The binder covers a patch of helices, short strands and loops on a DinB family protein from Flavobacterium. This surface mixes aromatic and aliphatic side chains with histidines, charged groups and exposed backbone.

Target sequence: MHTLASQLIAEITAFERQFHEGHISGFEVKSGESIWSKKEILGHLIDSARYNLERFTEIQYAENPYTVRQYNQDKQVKANQYQQRESSELLLLWSALNRQIAFIMQCQTTETLALPLLLPDGTTSDLRFLMTDYIHHIQHHLIEIRK

The starting design, a 94-residue minibinder: GKKIATVKDVIRVQKHAEEGETGDEFAWARAVRIIKFVKEILEENLEKVSKEELELLLKYVEANYKYFEDAEEEFPELLEKLEELRERLKKLLQ

Modelled complex:
Amino acid sequence: MHTLASQLIAEITAFERQFHEGHISGFEVKSGESIWSKKEILGHLIDSARYNLERFTEIQYAENPYTVRQYNQDKQVKANQYQQRESSELLLLWSALNRQIAFIMQCQTTETLALPLLLPDGTTSDLRFLMTDYIHHIQHHLIEIRK
Amino acid sequence: GKKIATVKDVIRVQKHAEEGETGDEFAWARAVRIIKFVKEILEENLEKVSKEELELLLKYVEANYKYFEDAEEEFPELLEKLEELRERLKKLLQ
């Protein structure tokens, strides 16, 4: 069974390879103002990495249970202007943030993975579940980019 | 363990995702929790669930299936569990 960190590194390296080999069609195509381009989807994944890096680190010292902080996805993508950024710079930022997340995942113990948290809907969960969900969120969006 | 899921738990989880500002950030986590709660209800609390509540549970299971249906290669286990629950709920409503 793959560790959480190994799964994330595999996603990073696979996407980096596809991007560098030119296998992602229409990456910068913007179909409409209210529809994210593939480039903006990568930008959303950068936003997700930023917020989750904070969540995964803050839980280590927050009062129990840790309350997962929400953010507005559309407003974040709009404010960050990802469509106007160099695509290679976005890839570097996404990759760097996620390599730090993977390192944090490697540092977890059975005890810290059981740290309790509250999901935005008030459901009780733990760090292992949140980290697992994070990987699935990446997978879901990378499917959209790869189409 | 100690507490058995209720239809109110399912409503809370699904409605929060539909009404919140986060969009579908936690879509996988939602689906996993919906599967868990519905399974517990059907196995351990079914006698307290009205027909109208069974219809609501089916509606939410179907909504989560529909959300992931185009990603079957990436989420086959999730979709299998959702389909199993969908069929169980349809049978109970016949």

All structures and binding outcomes here come from computation, not experiment. Each candidate is made from, and compared with, the best design so far, called the reference. Mutations are always in the binder.

## Positions 16 and 67

What does H16S/Y67F do to the starting design? It is predicted to be neutral, so the reference stays. In the binder's first helix, His16 lies against target Pro120 and Asp121 and hydrogen-bonds to the Pro120 backbone; the smaller serine keeps only the Asp121 contact. In the third helix, Phe67 meets target His140 as tyrosine did, suggesting that the hydroxyl is dispensable.

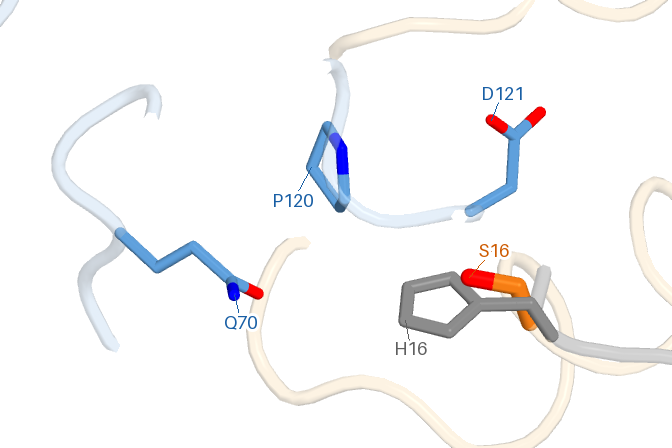
H16S near target Gln70, Pro120 and Asp121, with the old side chain gray, the new one orange and target residues blue. Only one of the repeated predictions is pictured each time, with dashes for its possible hydrogen bonds; only those that persist from model to model count as bonds in the text.

## Positions 16 and 74

How does H16F/E74D compare? Computed binding holds steady, and neither mutation is kept. Phe16 gives up the hydrogen bond but still covers target Pro120 and Asp121. The binder's loop residue 74, now one carbon shorter, still touches target Ile143.

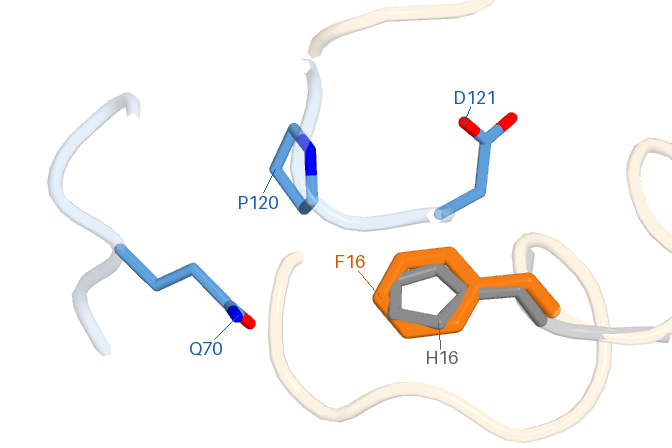
H16F beside target Gln70, Pro120 and Asp121.

## Position 67

What comes of Y67W? The model sees little difference, leaving the reference unchanged. Tryptophan rests on target His140 just as tyrosine did, while binder Phe75 loses touch with that histidine. The larger ring finds no additional partner.

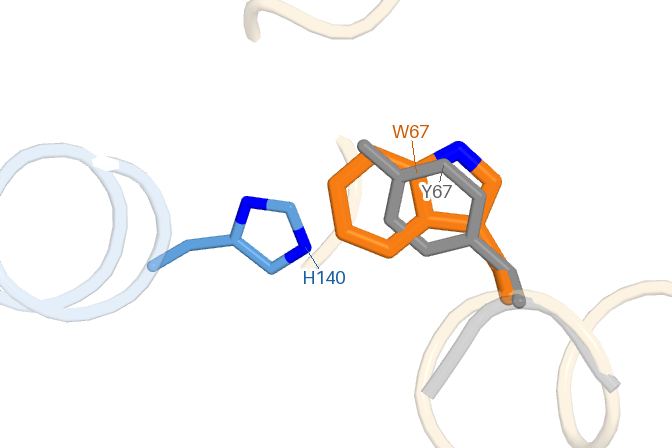
Y67W with target His140.

## Position 25

Does E25N, in the loop after the first helix, alter the picture? It is predicted to be neutral and is set aside. Glu25 forms a salt bridge with target Arg55 and leans on Tyr71, whereas uncharged Asn25 only grazes target His137. However, binder Asp24 takes over both of the glutamate's contacts, and binder Gly23 gains a backbone hydrogen bond with Tyr71. This compensation probably explains the result, although binder Phe75 again leaves target His140.

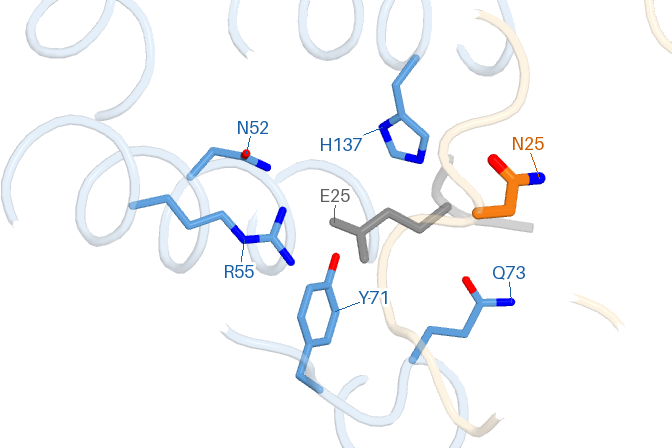
E25N among target Asn52, Arg55, Tyr71, Gln73 and His137.

## Positions 26 and 29

What happens with F26W/A29V? This candidate is predicted to bind worse and is dropped. In the reference, Phe26 in the binder's loop nestles against target Pro120 and Leu130, while Ala29 in the second helix sits against target Phe129 and Asp133, its backbone hydrogen-bonding to the latter. With both enlarged, the model cannot place the binder reliably. Crowding is plausible, but either mutation could be responsible.

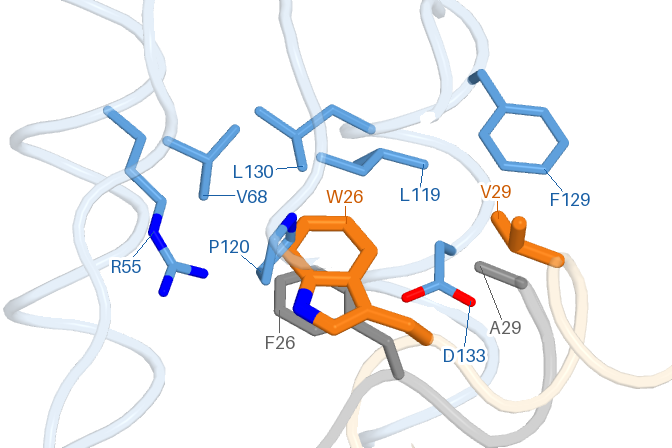
F26W/A29V with target Arg55, Val68, Leu119, Pro120, Phe129, Leu130 and Asp133.

## Position 22

And the loop mutation T22Y? It is predicted to boost binding and becomes the reference. Thr22 touches target Gln70 and has a backbone hydrogen bond with Gln73. Tyrosine spreads across Gln70, Tyr71 and Asn72, with a main-chain bond to Gln73. Nearby, binder Glu21 gains a backbone hydrogen bond to target Asn72, and binder Phe26 reaches target Val68. The broad ring seems to seat the two loops more fully against each other.

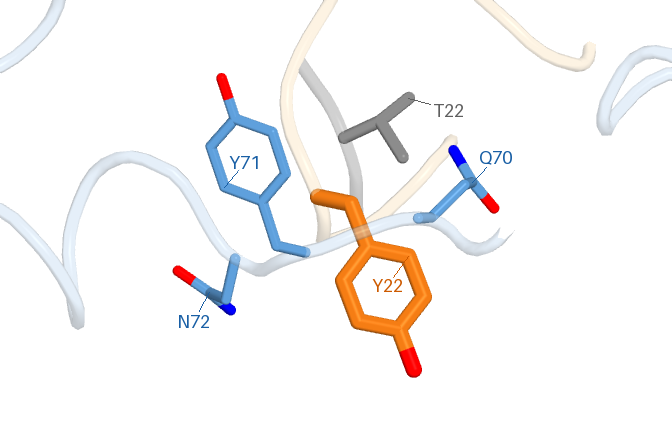
T22Y alongside target Gln70, Tyr71 and Asn72.

## Position 12

What is the effect of R12D in the first helix? Computed binding goes down sharply, and arginine stays. Arg12 donates a hydrogen bond to the backbone of target Asp121; with aspartate, no dependable binding arrangement emerges. The short acidic side chain cannot donate that bond and is probably repelled by Asp121.

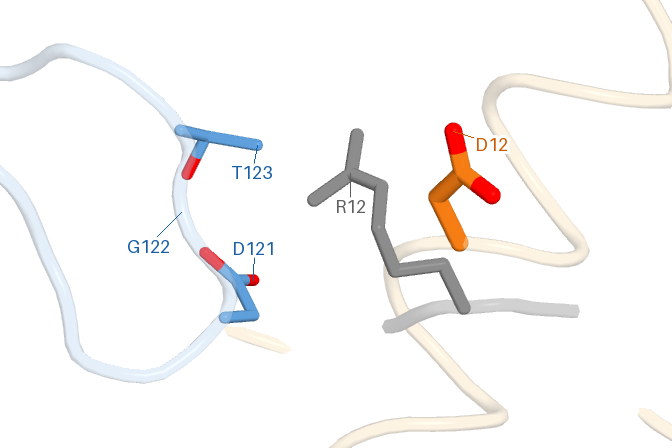
R12D near target Asp121, Gly122 and Thr123.

## Position 21

How does E21L fare? It is predicted to diminish binding, so it is not kept. The backbone hydrogen bond from this loop position to target Asn72 gives way to a glancing contact. Binder Tyr22 also loses its contact with Asn72 and its main-chain bond to target Gln73. Leucine may shift the loop, disturbing its neighbour's fit.

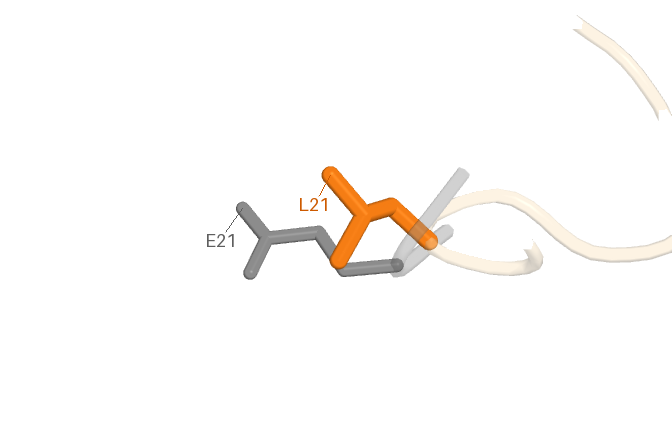
E21L, with no target residue close enough to be drawn.

## Position 68

What follows from F68Y in the third helix? The candidate is more likely to bind, by the model, and takes over as the reference. Both rings lie against target His140. Elsewhere, binder Arg33 gains a hydrogen bond to target Ser125, while binder Tyr22 loses its main-chain bond to target Gln73. The added hydroxyl has no evident partner on the target, so the contacts do not readily explain the gain.

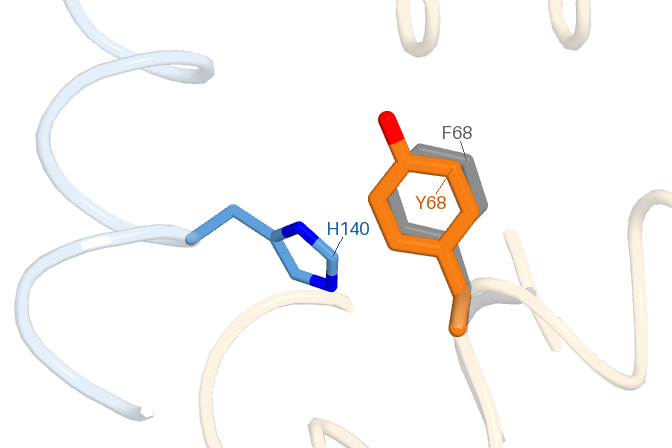
F68Y with target His140.

## Positions 23 and 68

Where does G23L/Y68L lead? It is predicted to be strongly deleterious and is discarded. Beforehand, Gly23 in the binder's loop just brushes target Gln73, and Tyr68 rests on target His140; afterwards, the binder's position is uncertain. The loop may need glycine's flexibility, or His140 may need an aromatic neighbour, and this pair cannot distinguish the two.

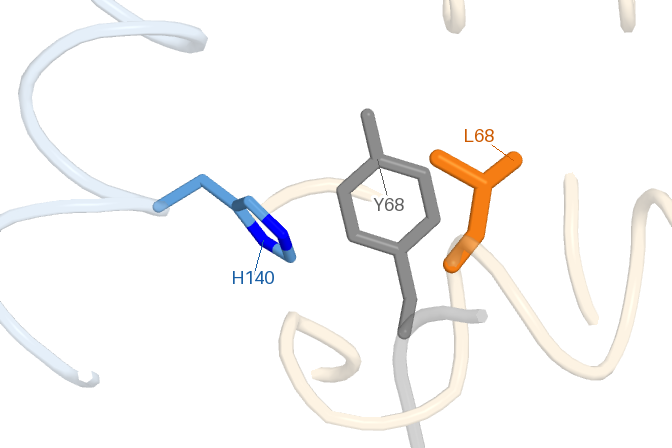
Y68L, one of the two mutations, with target His140.

## Position 16

What does H16F do by itself? Computed binding is essentially unchanged, and the reference keeps histidine. Phenylalanine retains the contacts with target Pro120 and Asp121 and now reaches Gln70, but cannot hydrogen-bond to the Pro120 backbone. The extra packing and the missing bond may roughly cancel.

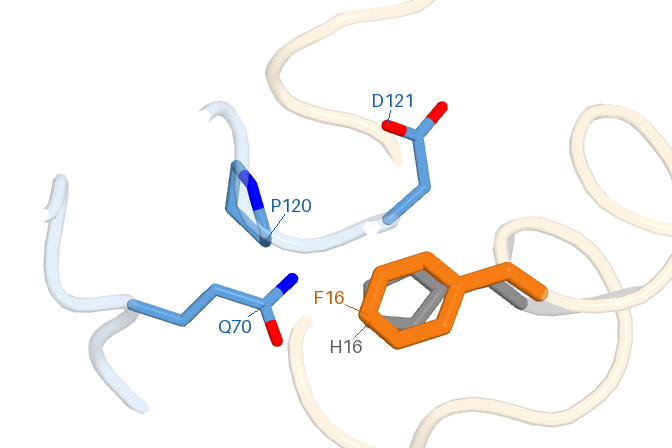
H16F with target Gln70, Pro120 and Asp121.

## Positions 16 and 67

What about H16F/Y67H? This pair is predicted to bind better, and both mutations enter the reference. Phe16 again trades its hydrogen bond to target Pro120 for contact with Gln70. His67 stays against target His140, though without the backbone hydrogen bond that Tyr67 makes to it in the preceding reference. Since H16F alone is neutral, Y67H appears to make the difference, at least alongside Phe16. The contacts leave the reason unclear.

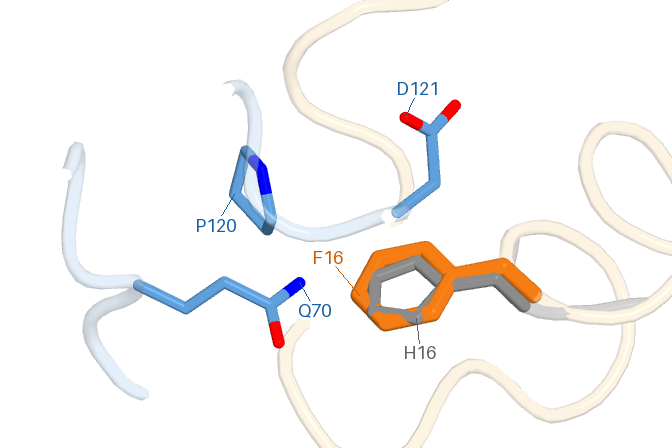
H16F, one of the two mutations, near target Gln70, Pro120 and Asp121.

## Position 29

How does the second helix respond to A29H? The candidate is far less likely to bind, by the model, so alanine remains. Histidine keeps the contact with target Phe129 and the backbone bond to Asp133, and adds contact with Leu119 and a hydrogen bond to Ser125. But it no longer packs against Asp133, and binder Arg12 loses its bond to target Asp121. A bulky residue here probably pushes the binder out of position, at a cost the new contacts cannot repay.

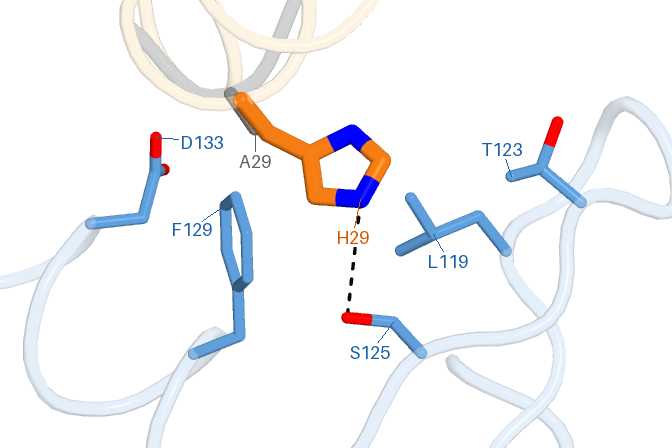
A29H among target Leu119, Thr123, Ser125, Phe129 and Asp133.

## Position 16

What does F16W bring? It is predicted to diminish binding greatly, and phenylalanine is retained. Tryptophan still touches target Pro120 and Asp121 but loses Gln70, while binder Phe26 picks up target Arg55. Losing Gln70 hardly explains so large a drop, since His16 also lacks that contact. With serine, histidine and phenylalanine all tolerated, the double ring may simply be too large.

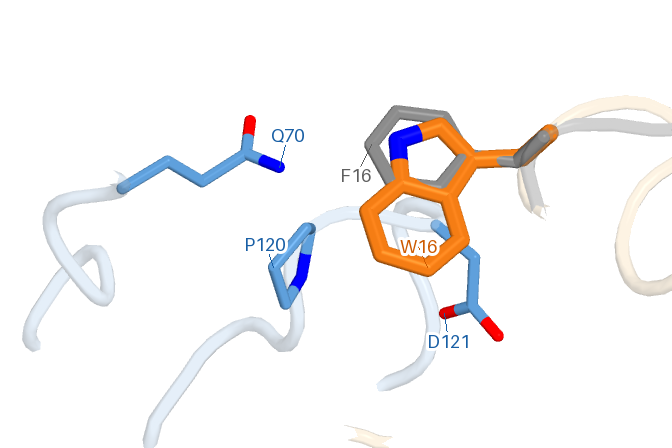
F16W beside target Gln70, Pro120 and Asp121.

## Position 37

How does F37W, in the second helix, turn out? It is predicted to be beneficial and is adopted. Phe37 has no consistent contact with the target, whereas tryptophan reaches target Thr123. Binder Val13 also comes to rest against target Asp121. Here the larger ring seems to bridge a gap, extending the interface onto the target's strand.

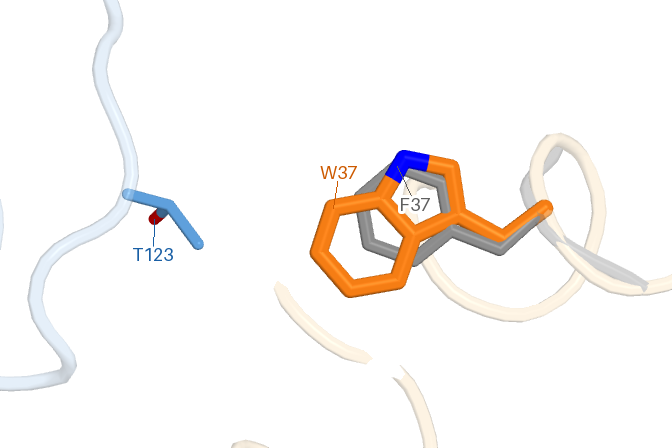
F37W with target Thr123.

## What the target wants

The best design overall carries H16F/T22Y/F37W/Y67H/F68Y. It is predicted to bind far better than the starting design, and its interface is modelled with confidence.

Final sequence: GKKIATVKDVIRVQKFAEEGEYGDEFAWARAVRIIKWVKEILEENLEKVSKEELELLLKYVEANYKHYEDAEEEFPELLEKLEELRERLKKLLQ

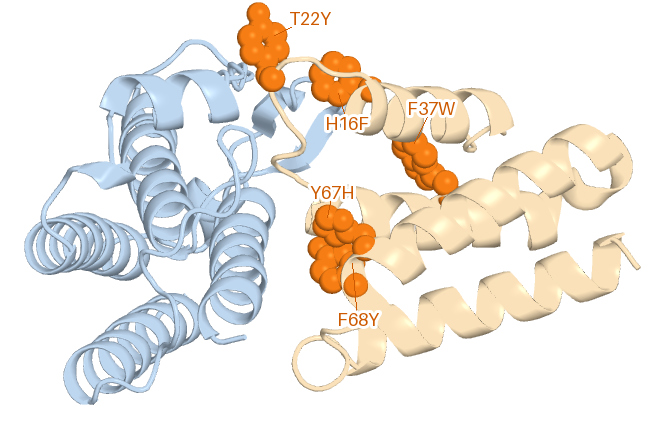
The whole final complex, with the target pale blue, the binder pale orange and side chains that differ from the start shown as orange spheres.

Around target Pro120, Asp121 and Thr123, the predictions favor a positive hydrogen-bond donor at binder position 12, a side chain no larger than phenylalanine at 16, and tryptophan at 37. Along the target loop from Gln70 to Gln73, they favor binder Tyr22 with Glu21 beside it. Target Arg55 pairs with an acidic side chain, which binder position 24 or 25 can supply.

At the centre, binder Phe26, Trp28, Ala29 and Val32 present a nonpolar face to target Pro120, Phe129, Leu130 and their neighbours. Position 29 appears to need a small residue, while 28 and 32 are untested. Around target His140, the predictions favor rings: binder His67 (tried only alongside Phe16), Tyr68 and the unvaried Phe75. At the edge, binder Glu74 touches target Ile143, and binder Asp70 forms a salt bridge with target Lys147.

The model argues against aspartate at binder position 12, tryptophan at 16, leucine at 21 and histidine at 29, as well as the pairs F26W/A29V and G23L/Y68L. Added bulk is favored where there seems to be open surface to reach, as at 22 and 37, and disfavored where the fit already looks close.